Engineer: The target is enzyme EIIA of the trehalose and glucose-specific phosphotransferase system from Lactobacillaceae. The site mixes greasy side chains with acidic ones, so how does a nanobody cover the first without stranding the second away from water?

Target: MKKAPAGQLTAPVTGHYLPIEQVTDEVFASKAVGDGFAIVPDEMTNTINAPVDGVVSSIFPTKHAILIKTKQGVEVLIHMGIDTVELQGAPFEMQVEADFKVKAGEPLVTIDWAQLKAADKANTIMVVSSNATFTPAEPLPAAVTTDSVIGQFDLSAE

Starting nanobody: QVQLVESGGGLVQAGGSLRLSCAASGFTGDVWRMEWYRQAPGKEREGVAEIFSNGHGTRYADSVKGRFTISRDNAKNTVYLQMNSLKPEDTAVYYCNVIEYTLGSPKKDYWGQGTQVTVSA

Predicted complex (target, then binder):
Amino acid sequence: MKKAPAGQLTAPVTGHYLPIEQVTDEVFASKAVGDGFAIVPDEMTNTINAPVDGVVSSIFPTKHAILIKTKQGVEVLIHMGIDTVELQGAPFEMQVEADFKVKAGEPLVTIDWAQLKAADKANTIMVVSSNATFTPAEPLPAAVTTDSVIGQFDLSAE
Amino acid sequence: QVQLVESGGGLVQAGGSLRLSCAASGFTGDVWRMEWYRQAPGKEREGVAEIFSNGHGTRYADSVKGRFTISRDNAKNTVYLQMNSLKPEDTAVYYCNVIEYTLGSPKKDYWGQGTQVTVSA
Repeated sequence: MKKAPAGQLTAPVTGHYLPIEQVTDEVFASKAVGDGFAIVPDEMTNTINAPVDGVVSSIFPTKHAILIKTKQGVEVLIHMGIDTVELQGAPFEMQVEADFKVKAGEPLVTIDWAQLKAADKANTIMVVSSNATFTPAEPLPAAVTTDSVIGQFDLSAE
Repeated sequence: QVQLVESGGGLVQAGGSLRLSCAASGFTGDVWRMEWYRQAPGKEREGVAEIFSNGHGTRYADSVKGRFTISRDNAKNTVYLQMNSLKPEDTAVYYCNVIEYTLGSPKKDYWGQGTQVTVSA
């Protein structure tokens, strides 16, 4: 497979595309955390992949969120589930460390879906940026796989 | 610590107006939602109006649309609820609620002590 173009986003997990405005968490839906998209996983696999090439700049201590910085300076937050910070890292097993270089499609973290269900946490995966604008791909089917192109982040004008 | 101070409640005749205030202090997060809730005796607490700190719009319960207006003064960290055309069914204890959002921590939910609004026929 050829390397994805810079700034292009692939689905981090197989499932269903969801515009960020339709996420059930109003802080994310309002874009207060950033512009982007979400995927509702089908839970047939448990690995969340990098949606973009970059460097892992931060892994939250509770492992529920990972920050990747692209070569162009786009800051991309991958947030696993809703309110999953409350689980204190229990469902998440990191496959990367801070300062790792990653390519789109490479594993970031595995999730124990049963622990999210037991805690009544939504499984939605959010991919957002506070410093870039998201443009969805056209066409963009509702059902996506980890090979699916979702769209692109472009740095916001300043 | 986050502190919420509500004021402006009281007794008013039907058709009258009141303005509630919720002064908030001690926030450390970047984004927060401020809401007014109310609870009448023997009923469940219900949302009345909400406003976000990041400039997004307001939302209202259907029962108060057109009569109540939520607004904010970010310089004072104060949220207002202007209540016009009051009806006896608006009688309740009104609570200010703030949800503070910080990505690395659980959402924090703060409640005021409530202010009584009584609307007489």

Analyst: We can compare designs, numbering each chain sequentially rather than by an antibody scheme. Every structure and effect on binding here is a computer prediction, not a measurement.

Engineer: What about I99K/G104F/S105Y, in the binder's CDR3?

Analyst: The start has no reliable pose, so the old residues have no assignable contacts. This design is expected to be a stronger binder and becomes the running best. Phe104 rests against the target's Phe60 and Pro61, Tyr105 grazes Val85, and Lys99 makes no lasting contact. A ring on that nonpolar patch plausibly anchors the loop, but the three changes cannot be credited separately.

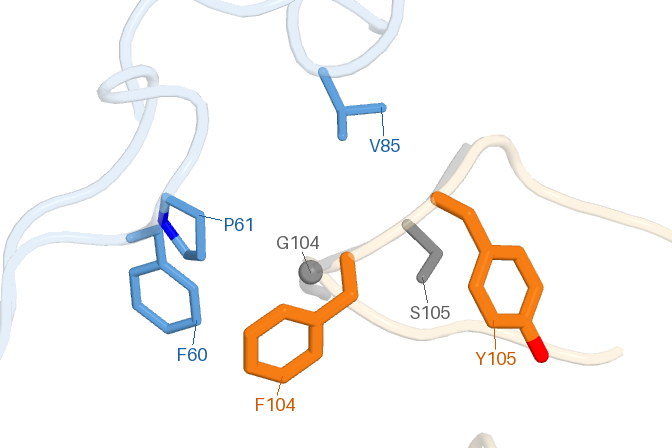
G104F and S105Y near the target's Phe60, Pro61 and Val85, with old side chains gray, new ones orange and target residues blue. Each close-up shows one of several predicted models, with close polar atoms joined by dashes; the text follows the consensus of the predictions, so the two can differ.

Engineer: And D30I, in CDR1?

Analyst: The binder's Asp30 has no consistent partner. With isoleucine, the design is expected to be a much stronger binder, and the change stays. Ile30 only brushes the target's Ala32 and Val33, but the binder's Tyr101 gains packing against Phe28. Removing a charge beside nonpolar residues may help the loops settle.

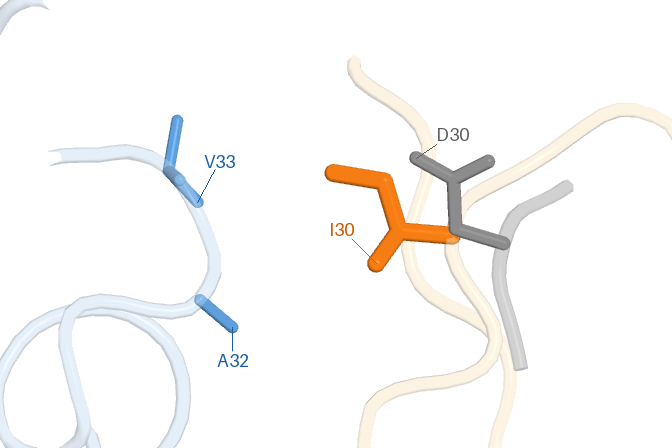
D30I with the target's Ala32 and Val33.

Engineer: What does N54V do in CDR2?

Analyst: Asn54 just reaches the target's Ser30. We expect a stronger binder, so Val54 joins the running best. It lightly touches Ser30, Lys31 and Ala32, and a compact nonpolar group probably costs less to shield from water than an amide.

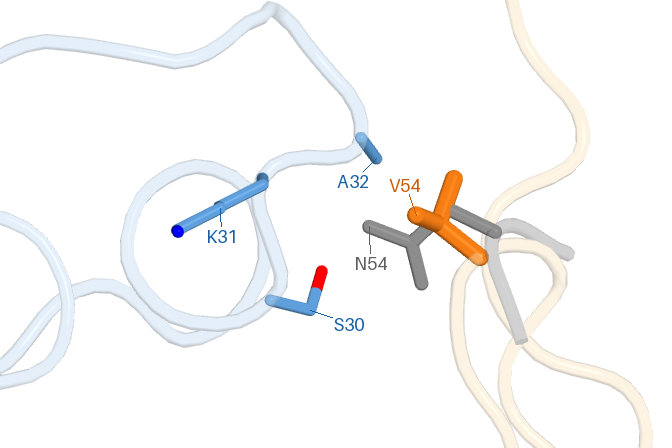
N54V beside the target's Ser30, Lys31 and Ala32.

Engineer: How about F52Y/V54N/Y105R?

Analyst: Phe52 lies against the target's Ser30, Val54 skims that same loop, and Tyr105 grazes Val85. The combination is expected to be a much weaker binder and is dropped. Tyr52 keeps the packing, Asn54 hydrogen-bonds to the Ser30 backbone, and Arg105 still grazes Val85. Undoing the valine change probably contributes, but the contacts do not explain so large a loss.

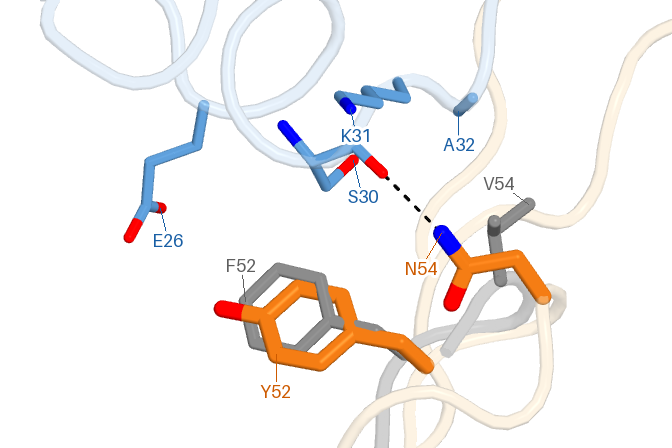
V54N and F52Y with the target's Glu26, Ser30, Lys31 and Ala32.

Engineer: And G29S, in CDR1?

Analyst: Gly29 has no stable contact with the target. Serine there is expected to make a much weaker binder, with no reliable pose, so glycine stays. The loop may need a backbone shape that glycine adopts more easily than other residues.

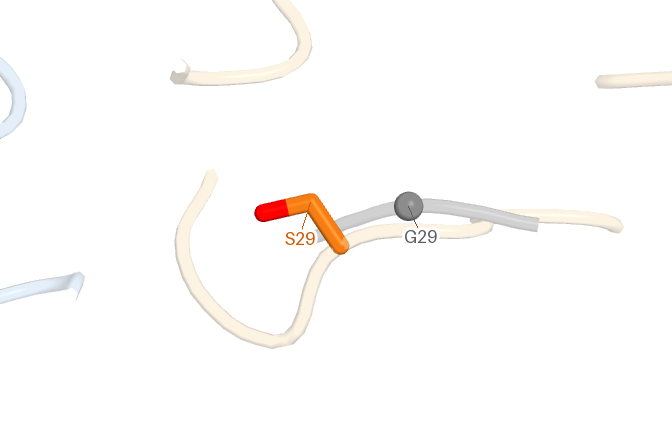
G29S overlaid on the earlier design's pose, with no target residue near enough to draw.

Engineer: What happens with Y101R/K107E?

Analyst: Tyr101 packs against the target's Val27, Phe28 and Val33 and hydrogen-bonds to His79. Lys107 forms salt bridges with Asp25 and Asp83 and leans on Val27. A much weaker binder is expected, and neither change is kept. No dependable pose remains. A charge among nonpolar residues and an acid facing two acids could each be responsible.

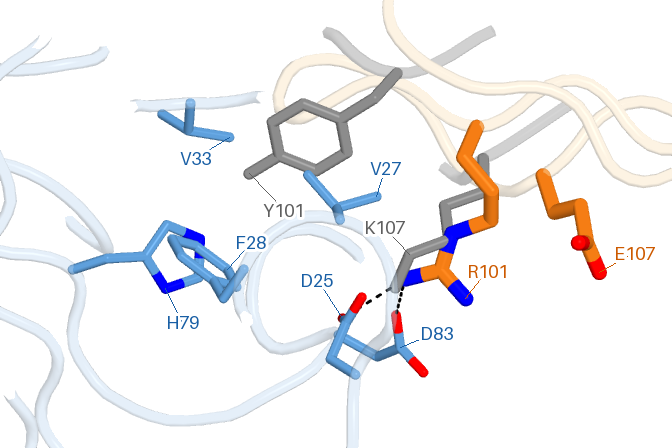
Y101R and K107E with the target's Asp25, Val27, Phe28, Val33, His79 and Asp83.

Engineer: And V54Y/L103F/Y105K?

Analyst: Val54 and Tyr105 make their light contacts, while Leu103 nestles against the target's Phe60 and Leu77, its backbone hydrogen-bonded to His64. This design is expected to be a much weaker binder and is set aside. Tyr54 presses on Ala32, Phe103 adds Val33 to the leucine's contacts, and Lys105 brushes Val85. The larger rings may crowd the fit, though no single change is isolated.

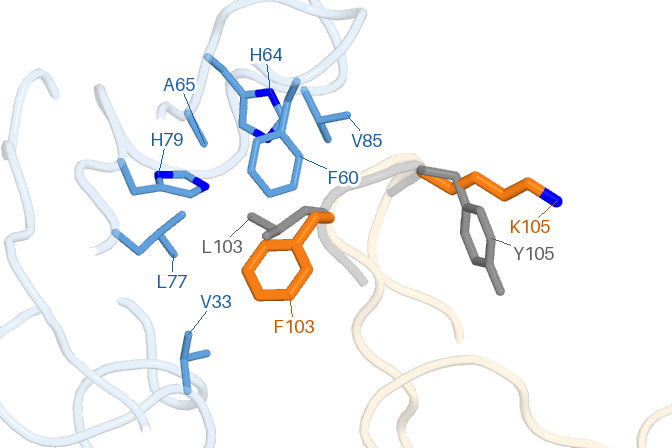
L103F and Y105K with the target's Val33, Phe60, His64, Leu77, His79 and Val85.

Engineer: What about V54P?

Analyst: Val54 skims the target's Ser30, Lys31 and Ala32. Proline is expected to give a weaker binder, so valine remains. Pro54 loses those contacts, while the binder's His56 now packs against Ser30 and hydrogen-bonds to its backbone. Proline's constrained backbone may reshape CDR2 at a cost the new bond does not repay.

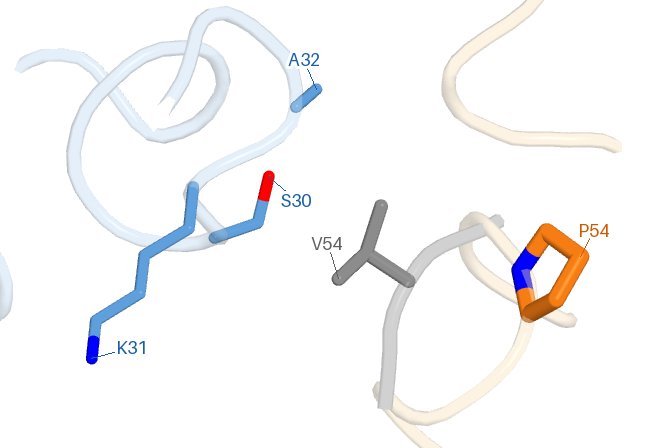
V54P beside the target's Ser30, Lys31 and Ala32.

Engineer: And L103Y?

Analyst: Leu103 sits against the target's Phe60 and Leu77, with its backbone bond to His64. The result is expected to be a weaker binder, and leucine stays. Tyr103 retains all of that and reaches Val33, as phenylalanine does. Both rings appear in weaker designs, suggesting that this spot better fits a smaller, branched side chain.

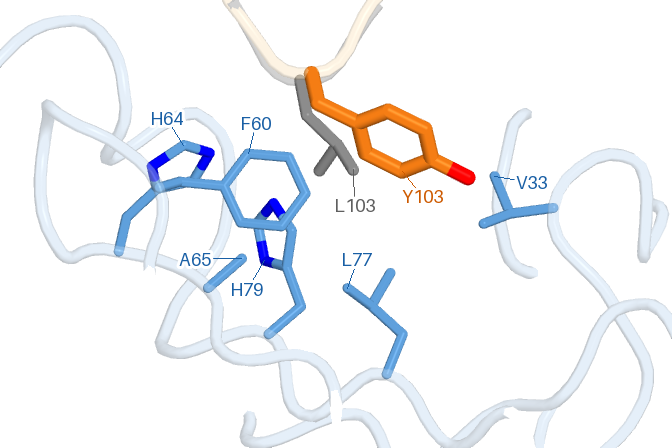
L103Y among the target's Val33, Phe60, His64, Ala65, Leu77 and His79.

Engineer: How does I30F fare?

Analyst: In the running best, Ile30 makes only glancing contact with the target's Ala32. Here too a weaker binder is expected, so the change is discarded. Phe30 packs more fully against Ala32, but the binder's Tyr101 loses Phe28. That contact arrived with isoleucine, so position 30 may matter through how it seats CDR3.

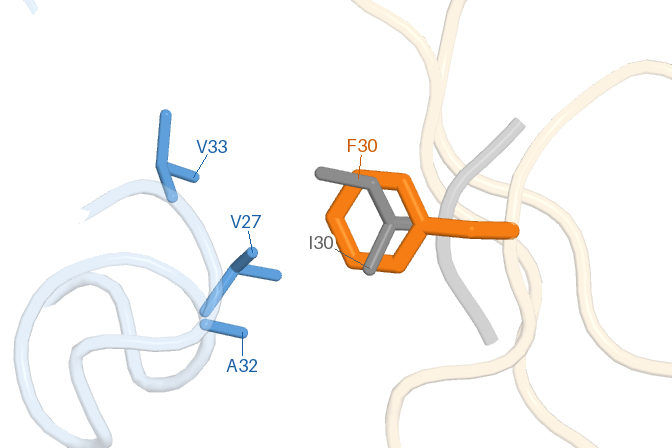
I30F with the target's Val27, Ala32 and Val33.

Engineer: What about F52T?

Analyst: The Phe52 ring covers the target's Ser30. With threonine, the design is expected to be a much weaker binder, and Phe52 stays. Thr52 holds no contact, although Val54 now packs against Ser30. Threonine is probably too short to replace the ring.

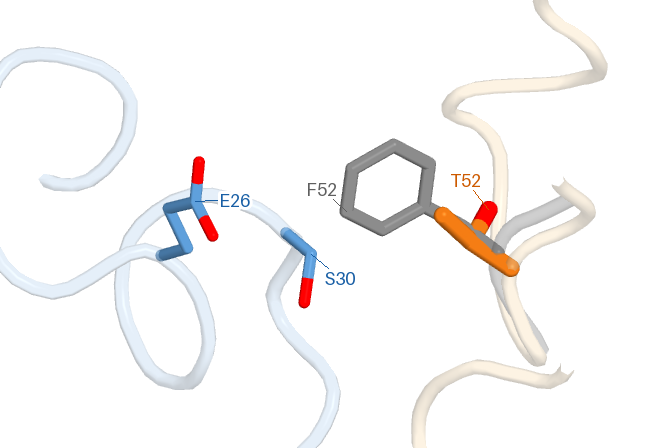
F52T near the target's Glu26 and Ser30.

Engineer: And K107T?

Analyst: Lys107 bridges the target's Asp25 and Asp83 and lies along Val27. We expect a much weaker binder and keep the lysine. Thr107 merely grazes Val27, and both salt bridges vanish, which likely accounts for the loss.

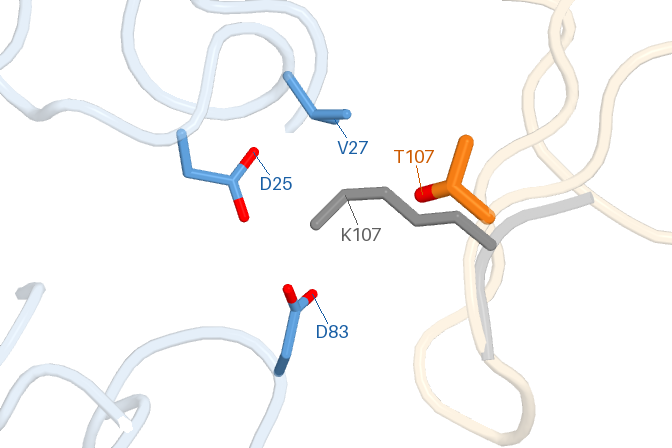
K107T with the target's Asp25, Val27 and Asp83.

Engineer: What about K107Y?

Analyst: It replaces the same lysine, with its two salt bridges and Val27 contact. This design is also expected to be a much weaker binder and is not kept. Tyr107 finds no steady partner. Length and bulk apparently cannot substitute for a positive charge between the aspartates.

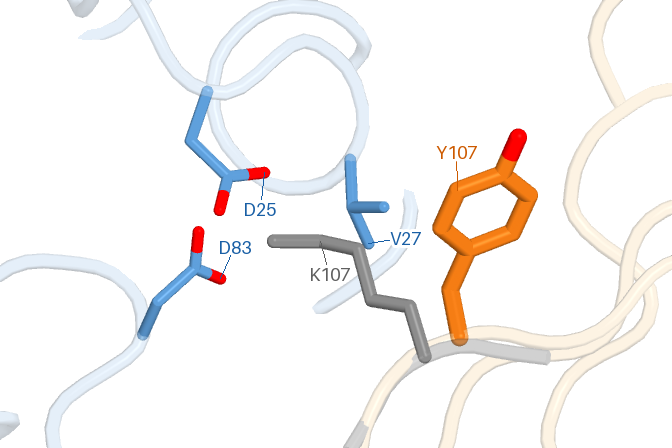
K107Y with the target's Asp25, Val27 and Asp83.

Engineer: And I30L/F52H/Y101L?

Analyst: Ile30 brushes the target's Ala32, Phe52 covers Ser30, and Tyr101 contacts Val27, Phe28, Val33 and His79. Together the changes are expected to produce a much weaker binder, without a trustworthy pose, and all are dropped. Leucine cannot make tyrosine's hydrogen bond to His79, but either other change could also contribute.

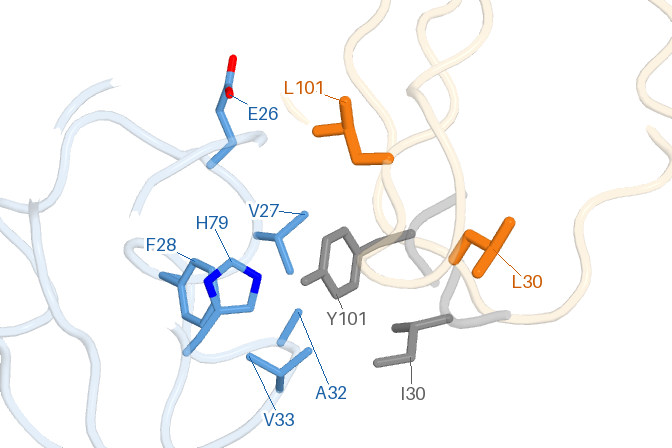
Y101L and I30L with the target's Glu26, Val27, Phe28, Ala32, Val33 and His79.

Engineer: How about F52A/F104Y/P106Q?

Analyst: Phe52 rests on the target's Ser30, Phe104 on Phe60 and Pro61, and Pro106 on Glu86. A much weaker binder is expected, so the running best stands. The pose becomes uncertain. Losing the ring at 52 is a suspect, given the threonine result, but an added hydroxyl at 104 or a looser backbone at 106 may matter too.

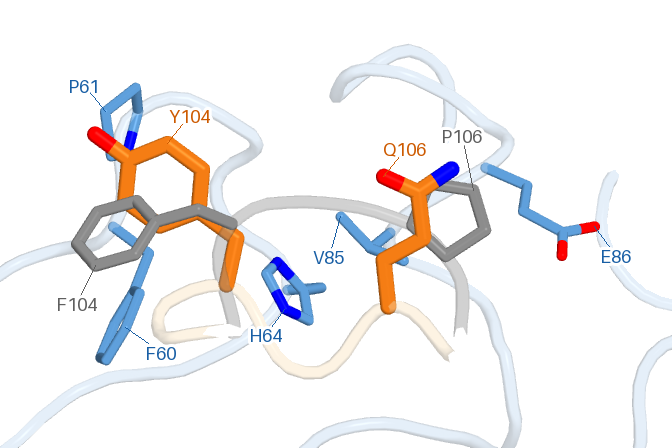
F104Y and P106Q with the target's Phe60, Pro61, His64, Val85 and Glu86.

Engineer: And F52Y/T102S?

Analyst: Phe52 packs against the target's Ser30, while Thr102 has no regular partner. This design is expected to be a stronger binder and becomes the running best. Tyr52 keeps the packing and adds a hydrogen bond to Glu26, while Ser102 makes no steady contact either. That bond is a plausible reason, but neither change is isolated, and Tyr52 lacks it in the earlier design with Asn54 and Arg105.

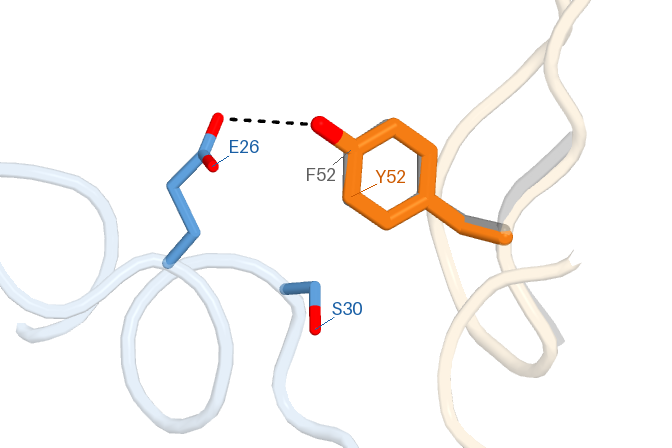
F52Y with the target's Glu26 and Ser30.

Engineer: Which design is best overall?

Analyst: That one, carrying D30I/F52Y/N54V/I99K/T102S/G104F/S105Y. It has a confidently predicted interface and is expected to be a much stronger binder than the start.

Final nanobody: QVQLVESGGGLVQAGGSLRLSCAASGFTGIVWRMEWYRQAPGKEREGVAEIYSVGHGTRYADSVKGRFTISRDNAKNTVYLQMNSLKPEDTAVYYCNVKEYSLFYPKKDYWGQGTQVTVSA

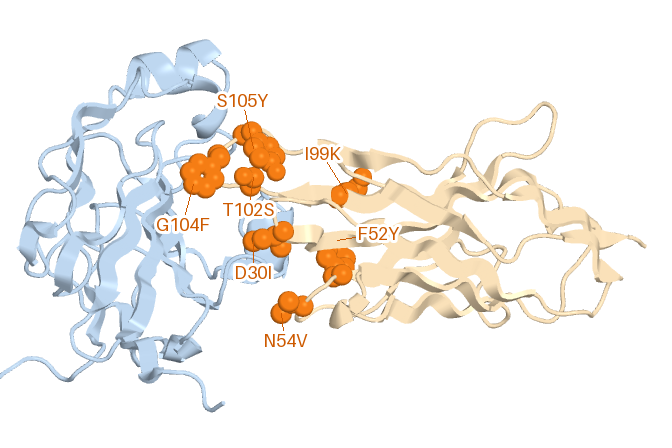
The whole final complex, with the target pale blue, the binder pale orange and side chains that differ from the start as orange spheres.

Engineer: So what does this target want from a binder?

Analyst: The predictions favor fitted nonpolar packing flanked by partners for the acids. CDR3 carries most of it: Tyr101 against the target's Val27, Phe28, Val33 and His79, Leu103 against Phe60 and Leu77 with a backbone bond to His64, Phe104 on Phe60 and Pro61, and Pro106 on Glu86. Lys107 supplies the positive charge for Asp25 and Asp83.

In the other loops, the binder's Trp32 packs against Glu26 and Val27, and its Arg33 forms a salt bridge with Glu26, though neither is varied here. Position 52 favors a six-membered ring over the target's Ser30, with tyrosine also able to reach Glu26. Binder positions 30 and 54 favor isoleucine and valine, and 29 favors glycine.

The predictions argue against removing the charge at 107, shrinking 52, placing proline at 54, or putting aromatic rings at 30 or 103, even where those rings add contacts.